# Shaping a minibinder against a restriction endonuclease

A lone tryptophan lies among the leucines and isoleucines of the site studied here, where helices meet a β-sheet. The target was a restriction endonuclease from Bacillota, possibly just one domain of it, and the binder was a 79-residue miniprotein.

Target sequence: MSGDYGIDVIARRKGLTIGIQAKRYSDKVPNKAVQEVIAGIAYYKLDQGLVITNNYFTKQAQNQAKGTNVLLWDRDMLQQKLHEMYGNIENY

Starting binder: MYVVEMAGGLILVMLALILKVLAPPGEYPPEAERLKKKLKKMLKKETDPEKRQEIEVALAILNEFEEEAKEEAEAAAKQ

Computed backbone of the complex, before any changes:
């Protein structure tokens, strides 16, 4: 799934905005992916970014996200969130 | 790229994205199909425009995911 600056979804809730990038990688996600989201946040004037992936982030990517408004969710985090979110949908 | 107004959260859209990202290439898992069926049922009953938009975006993501999985499976079969 591609889009401007790699952002697939822009979600708005009560004036707060989040740009979400969904990355399926065969190798660890590099710092360039985080740079792309940072640029997209600036371009779209968003409050927060989130990168999700089926893989793991390099140390450089993790370091680049530190001190920014970009959150990184790796494979382990996605599996945890899937469990939590799927349970919420069942609760109606 | 999708733009949504979320009154209660991102649960449906995030769930669709996570299922797509975690799926092995060429696979459209049963969990995604079950979610699609549930979303279609929810959409028939939902009248709130913002909730309808969340459901519609989640469905669009799952439809795109299914199409991409078919293309990946077809490409692998030609190997």
């Amino acid at each position: 799934m591609s889009g401007d600056y790699g952002i697939d979804v822009i979600a708005r809730r009560k004036g707060l905005t989040i740009g979400i990038q969904a990355k399926r990688y065969s190798d660890k996600v590099p710092n360039k992916a985080v740079q792309e989201v940072i640029a997209g946040i600036a371009y779209y004037k968003l409050d927060q970014g989130l990168v999700i992936t089926n893989n793991y982030f390099t140390k450089q990517a993790q370091n680049q996200a530190k001190g920014t408004n970009v959150l990184l969710w790796d494979r382990d985090m996605l599996q945890q969130k899937l469990h939590e979110m799927y349970g919420n949908i069942e609760n109606y | 790229m999708y733009v949504v107004e979320m009154a209660g959260g991102l649960i449906l859209v995030m769930l669709a994205l996570i299922l797509k990202v975690l799926a092995p290439p060429g696979e459209y898992p049963p969990e995604a199909e079950r979610l699609k069926k549930k979303l279609k049922k929810m959409l028939k009953k939902e009248t709130d425009p913002e909730k309808r938009q969340e459901i519609e975006v989640a469905l669009a993501i799952l439809n795109e995911f299914e199409e991409e999985a078919k293309e990946e499976a077809e490409a692998a079969a030609k190997q």

All structures were predicted by computer, and all outcomes were calculated from their interfaces rather than measured.

The binder's short opening strand paired with target residues 8 to 12, and its first helix lay across the surface around target W73. Each variant was built from, and compared with, the best design so far, called the incumbent. Mutations always refer to the binder.

## A7S, E64A and F65H

Binder loop residue A7 grazed target R13, while E64 and F65, in the third helix, brushed target M1 and R24 respectively. Predicted binding was essentially unchanged, and the starting design remained the incumbent. S7 and A64 had no lasting partners, and H65 still skimmed R24, suggesting that these fringe contacts contributed little.

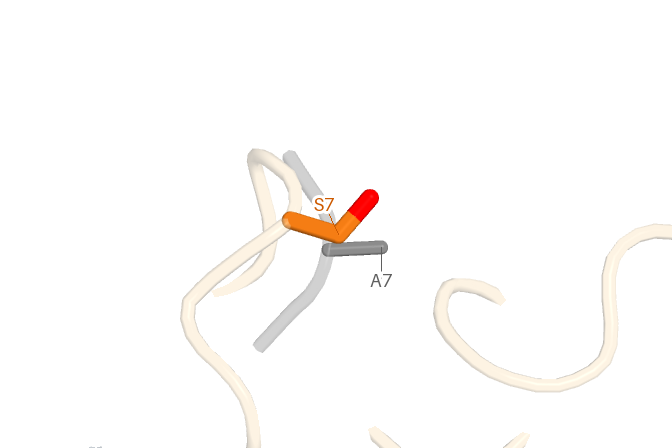
A7S, with no target residue near enough to draw; in all close-ups the old side chain is gray, the new one orange and target residues blue. Each close-up shows one of several predicted models, with close polar atoms joined by dashes; only those that persist from model to model count as bonds in the text.

## Y2I, L17I and E64A

Y2, in the binder's strand, made backbone hydrogen bonds with target D8 and I10. It and first-helix L17 both rested against target V9, while E64 grazed target M1. The variant ranked worse. I2 kept the backbone bonds but lost V9, and I17 only brushed V9 and A22. As E64A had appeared in a neutral variant, poorer coverage of V9 was the likelier cause.

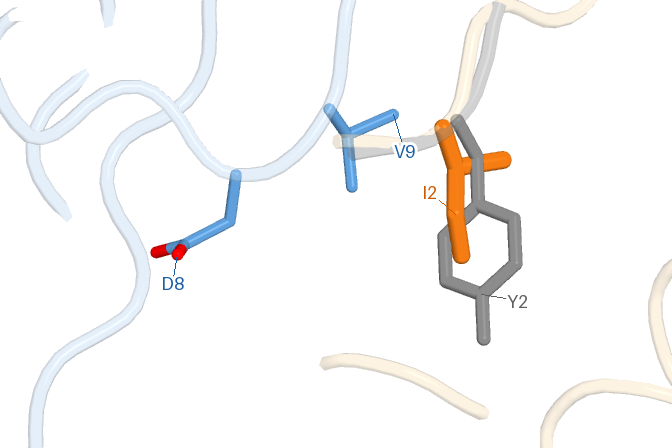
Y2I beside target D8 and V9.

## L22D, I61E and E64Y

L22, at the end of the binder's first helix, lay against target R75, L78 and Q79. Third-helix I61 and E64 grazed target V9 and M1 respectively. This variant was predicted to bind far more weakly, and it could not be placed reliably on the target. Putting carboxylates near L78 and V9 may have cost hydrophobic contact, though no single mutation could be blamed.

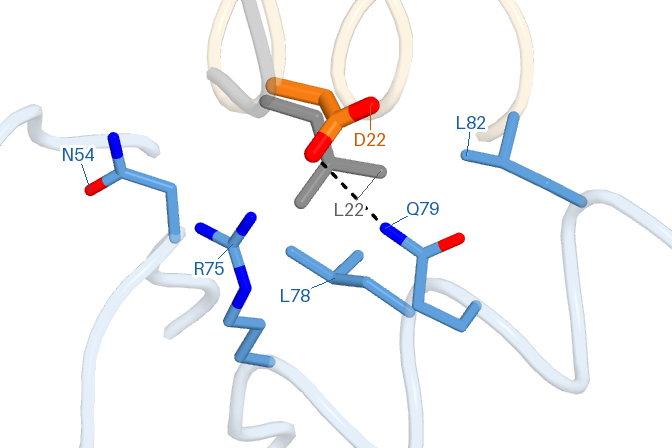
L22D with target N54, R75, L78, Q79 and L82.

## I18F, L19V and A23E

In the binder's first helix, I18 contacted target L78, L82 and M85, and L19 touched L82. Loop residue A23 skimmed target R24. Predicted binding was greatly reduced. F18 reached additionally to target I52, W73 and K81, but binder M14 and V21 both lost I52. V19 left L82 and merely brushed Y86, while E23 grazed R24 and N54. The ring may have crowded its neighbors: touching more residues need not mean fitting better.

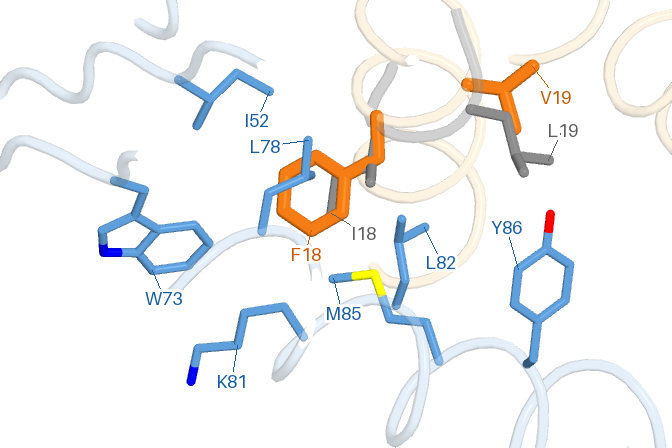
I18F and L19V among target I52, W73, L78, K81, L82, M85 and Y86.

## V13A, L35V and E68P

Binder V13, in the first helix, met target V9, and L35, in the second, grazed I89. Third-helix E68 had no consistent partner. The combination ranked far worse. A13 lost V9, V35 contacted Y86, and P68 still had no partner. Uncovering V9 could explain the result, as could proline, which lacks the backbone NH that helical hydrogen bonding uses.

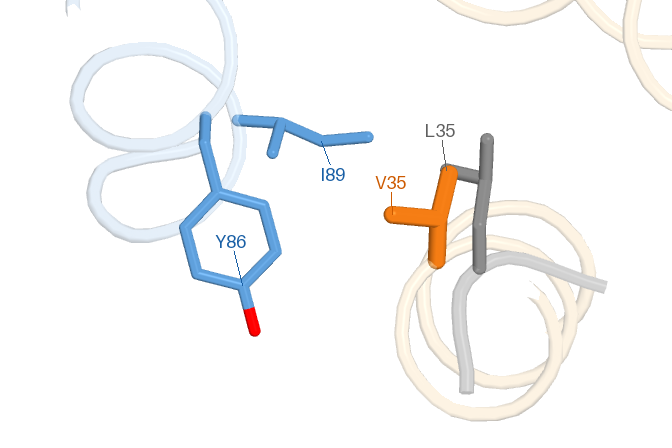
L35V near target Y86 and I89.

## E5R, M6F and Y28F

Binder E5 lay against target R12 at the end of the strand, and M6, just beyond it, made a backbone hydrogen bond with R12. Loop residue Y28 had no stable contact. Predicted binding improved, and this variant became the incumbent.

F6 kept the backbone bond and settled against target A11, R12 and R13, while R5 only grazed R12 and F28 stayed clear. An aromatic face suits the long arginine side chains, making M6F a plausible but unisolated contributor. Binder M14 lost target L50 and I52 here, so similar losses elsewhere need not have been decisive.

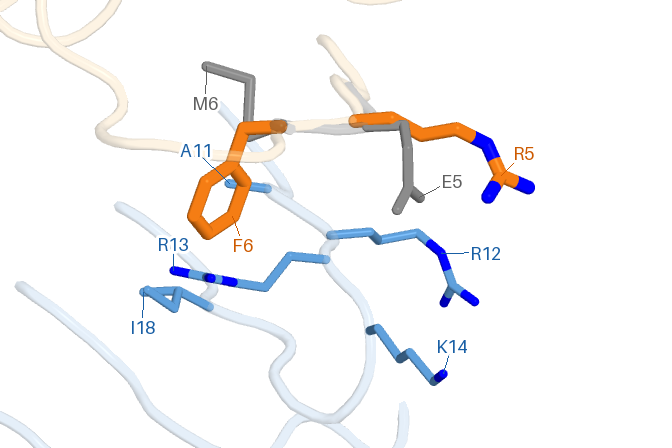
M6F and E5R with target A11, R12, R13, K14 and I18.

## L19Y and P25Y

Binder L19 rested on target L82, and loop residue P25 brushed R24. The pair was predicted to be harmful. Both tyrosines kept those contacts, but binder F6 lost its packing with target R12 and R13, and L15 lost Y86. The added bulk may have shifted the binder.

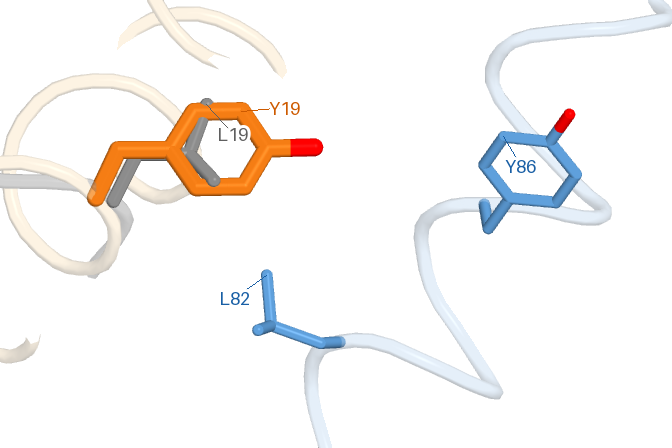
L19Y beside target L82 and Y86.

## L19I and E72I

Binder L19 contacted target L82, while third-helix E72 formed a salt bridge with R24. These mutations were predicted to be harmless, but with no clear gain they were not kept. I19 preserved the L82 contact, and I72 had no lasting partner. A similarly sized aliphatic residue apparently sufficed at 19, and the salt bridge seemed dispensable.

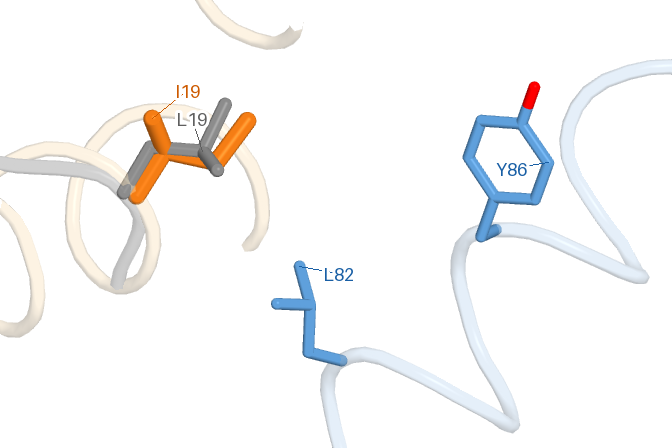
L19I beside target L82 and Y86.

## M1H and K20W

Binder M1 nestled among target D4, I7, D8, I10 and Y44, and the backbone of first-helix K20 hydrogen-bonded to R24. The variant was expected to be a weaker binder. W20 leaned on R24, but H1 had no consistent contact, and binder Y2 lost its backbone bonds to D8 and I10. This suggested that methionine's flexible, nonpolar side chain helped hold the strand down.

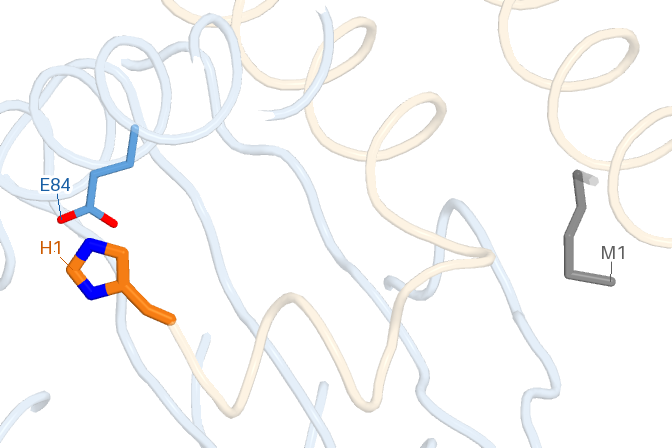
M1H with target E84, the old binder superimposed on the new pose.

## L19K and I61L

Binder L19 met target L82, and I61 skimmed V9. Predicted binding was reduced. L61 made fuller contact with V9, but K19 gave up L82 and only brushed Y86. Like the earlier valine, lysine failed to cover L82, and its charge probably suited that nonpolar patch poorly.

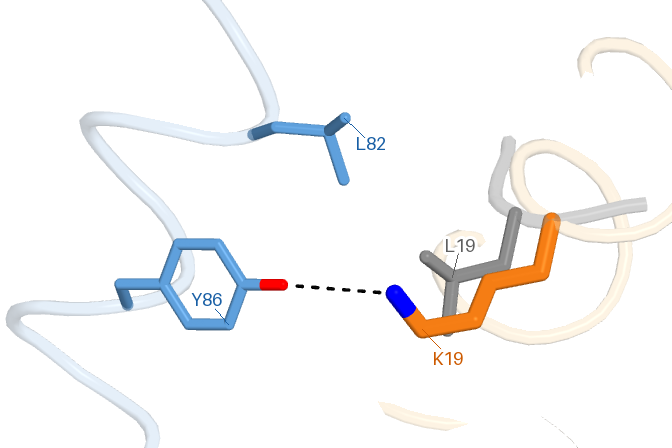
L19K near target L82 and Y86.

## R5Q and I18L

Binder R5 grazed target R12, and I18 sat against L78, L82 and M85. Predicted binding fell sharply. Q5 still grazed R12, while L18 kept isoleucine's partners and added K81, so the contacts did not explain the drop. Together with the I18F variant, it hinted that isoleucine's exact shape mattered, although R5Q could have contributed.

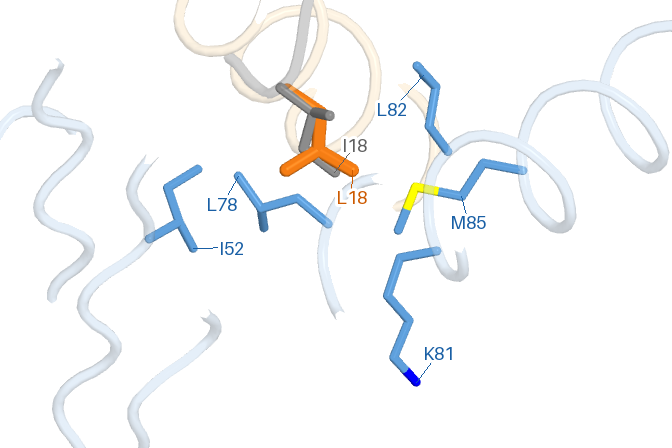
I18L among target I52, L78, K81, L82 and M85.

## K20F and V21F

The backbone of binder K20 bonded to target R24, and its helical neighbor V21 was surrounded by A22, I52, T53, N54 and L78. The variant ranked far worse, with no trustworthy model of the complex. A recess that fitted valine probably had too little room for a ring, though K20F was not tested separately.

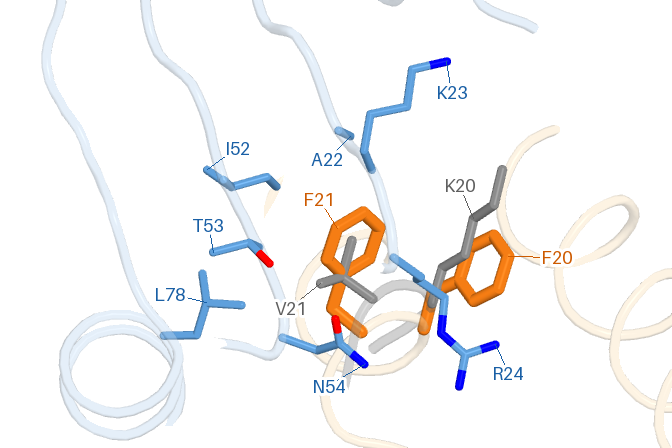
V21F and K20F with target A22, K23, R24, I52, T53, N54 and L78.

## L15D and I18L

On the binder's first helix, L15 covered target L82, M85 and Y86, next to I18 on L78, L82 and M85. A far weaker binder was predicted, and its placement was uncertain. Aspartate would be costly to bury against this nonpolar surface, but I18L had already appeared in a much poorer variant and might have accounted for much of the loss.

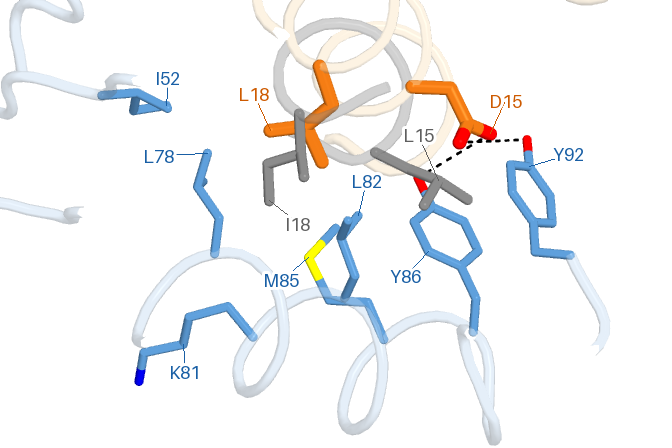
I18L and L15D with target I52, L78, K81, L82, M85, Y86 and Y92.

## A7S, K38R and E56L

The backbone of binder A7 now hydrogen-bonded to target R13. Second-helix K38 lay against target I89, and third-helix E56 had no regular partner. This variant was predicted to bind more tightly and became the incumbent.

R38 retained the I89 contact and added a hydrogen bond to its backbone. S7 only brushed R13, L56 had no partner, and binder L19 gained Y86. Arginine's long reach and multiple donors suit the exposed carbonyls at a helix end, making K38R the likeliest, though unproven, source of the gain.

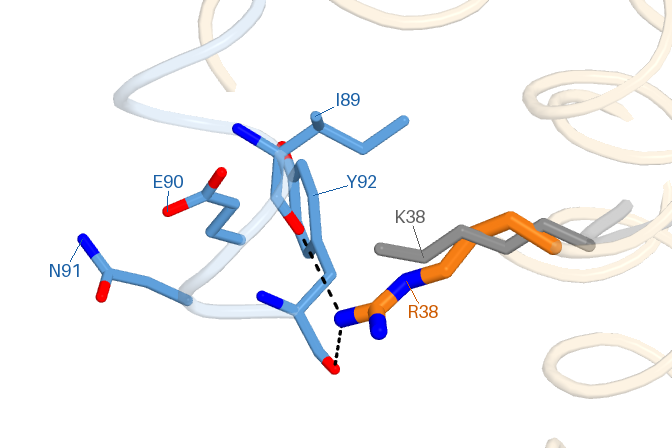
K38R beside target I89, E90, N91 and Y92.

## M1Y, L17R and A23I

Binder M1 contacted target I7, D8, I10 and Y44, while L17 met V9 and A23 skimmed R24. Predicted binding was greatly reduced, and no dependable pose emerged. A rigid ring at the strand's tip or a charge against V9 might each have disturbed the fit.

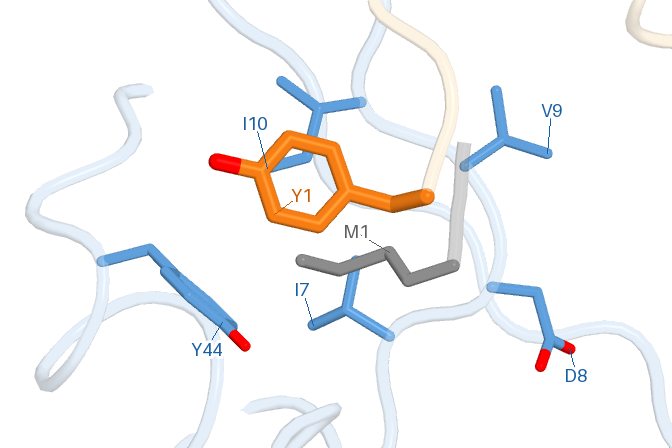
M1Y with target I7, D8, V9, I10 and Y44.

## M1I and L15M

Binder M1 again lay among target I7, D8, I10 and Y44, and L15 touched M85, Y86 and I89. These conservative mutations ranked far worse. I1 lost I7 and D8 while gaining D4, and M15 added L82. Binder I11 and L19 lost N88 and Y86 respectively. Such modest shifts hardly explained so large a drop, but hydrophobicity alone was evidently not enough.

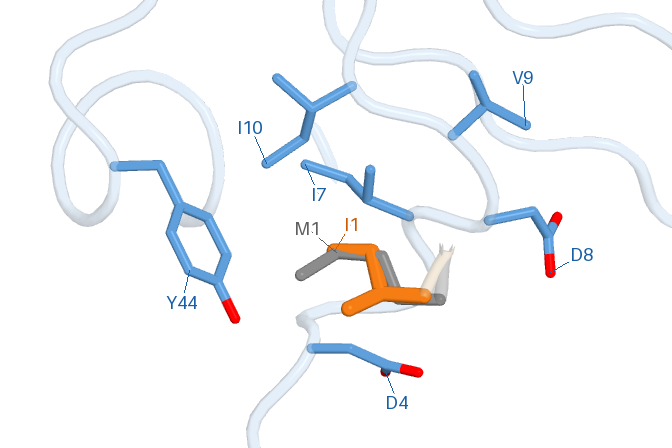
M1I with target D4, I7, D8, V9, I10 and Y44.

## G9E and L35W

Binder G9, in the loop before the first helix, had no steady partner, and L35 grazed target I89. The pair was predicted to be helpful and was carried into a new incumbent.

W35 rested firmly against I89, while E9 made no lasting contact. Binder G8 gained a backbone bond to target R13 and M14 regained I52, although L12 lost I89 and both L15 and L19 lost Y86. The broad indole may have covered I89 better than leucine or valine, or G9E may have reshaped the loop.

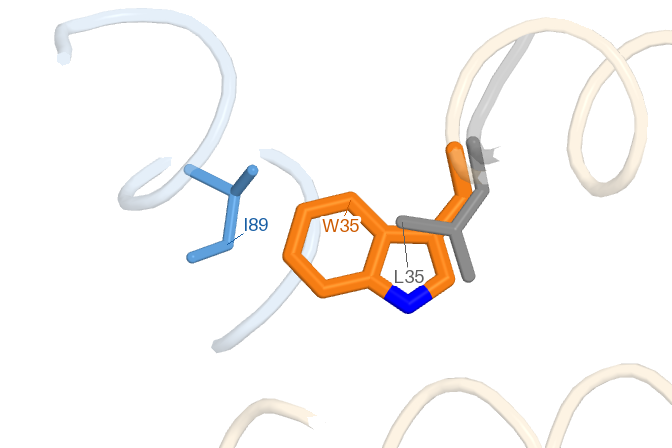
L35W beside target I89.

## M14I, L15Y and V21W

All these positions lay on the binder's first helix. M14 reached target L50, I52, W73 and M85; L15 touched M85 and I89; and V21 sat among A22, I52, T53, N54 and L78. The variant was expected to be a much weaker binder, and its docking was unreliable. As with V21F, crowding at 21 was a plausible cause, though the other mutations could share responsibility.

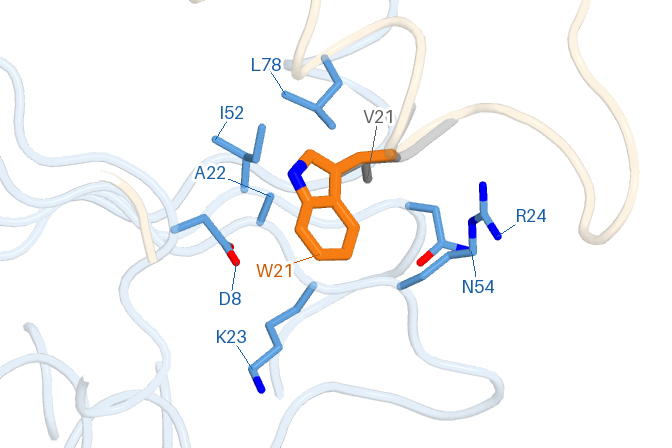
V21W with target D8, A22, K23, R24, I52, N54 and L78, the variant superimposed on the earlier design's pose.

## The resulting design

The best design overall carried E5R, M6F, A7S, G9E, Y28F, L35W, K38R and E56L. It ranked far better than the start, and its interface was predicted with confidence.

Final binder: MYVVRFSGELILVMLALILKVLAPPGEFPPEAERWKKRLKKMLKKETDPEKRQEILVALAILNEFEEEAKEEAEAAAKQ

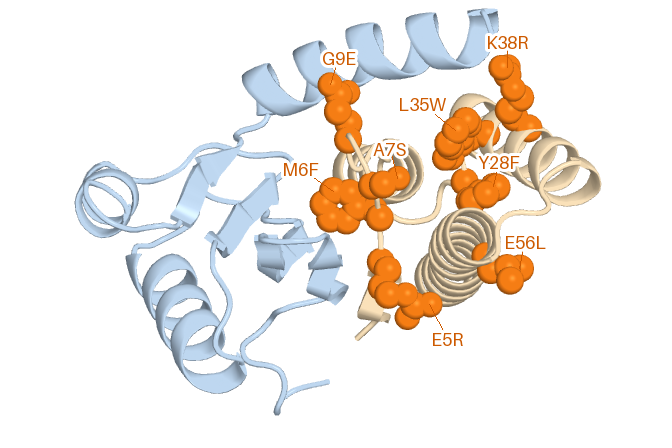
The final complex, with the target pale blue, the binder pale orange and side chains that differ from the start as orange spheres.

## What the predictions favor

Because mutations came in groups, these preferences are inferences. The predictions favor a binder strand paired with target D8, I10 and R12, with methionine at binder position 1, tyrosine at 2 and phenylalanine at 6.

On the first helix they favor closely fitted nonpolar side chains: M14 toward target W73, L15 on M85, I18 and L22 around L78, and a small V21 beside I52. Binder V13 and L17 cover target V9, and leucine or isoleucine at 19 covers L82. Gains came around this core, including with tryptophan at 35 and arginine at 38 against target I89, whereas the salt bridge to target R24 appeared optional.

The predictions argue against charges at binder positions 15, 17, 19 and 22, aromatic rings at 18, 19 and 21, and proline within a helix. Even conservative replacements at 1, 15 and 18 appeared only in much poorer variants, so the modelled site seems to demand the right shape as well as the right chemistry.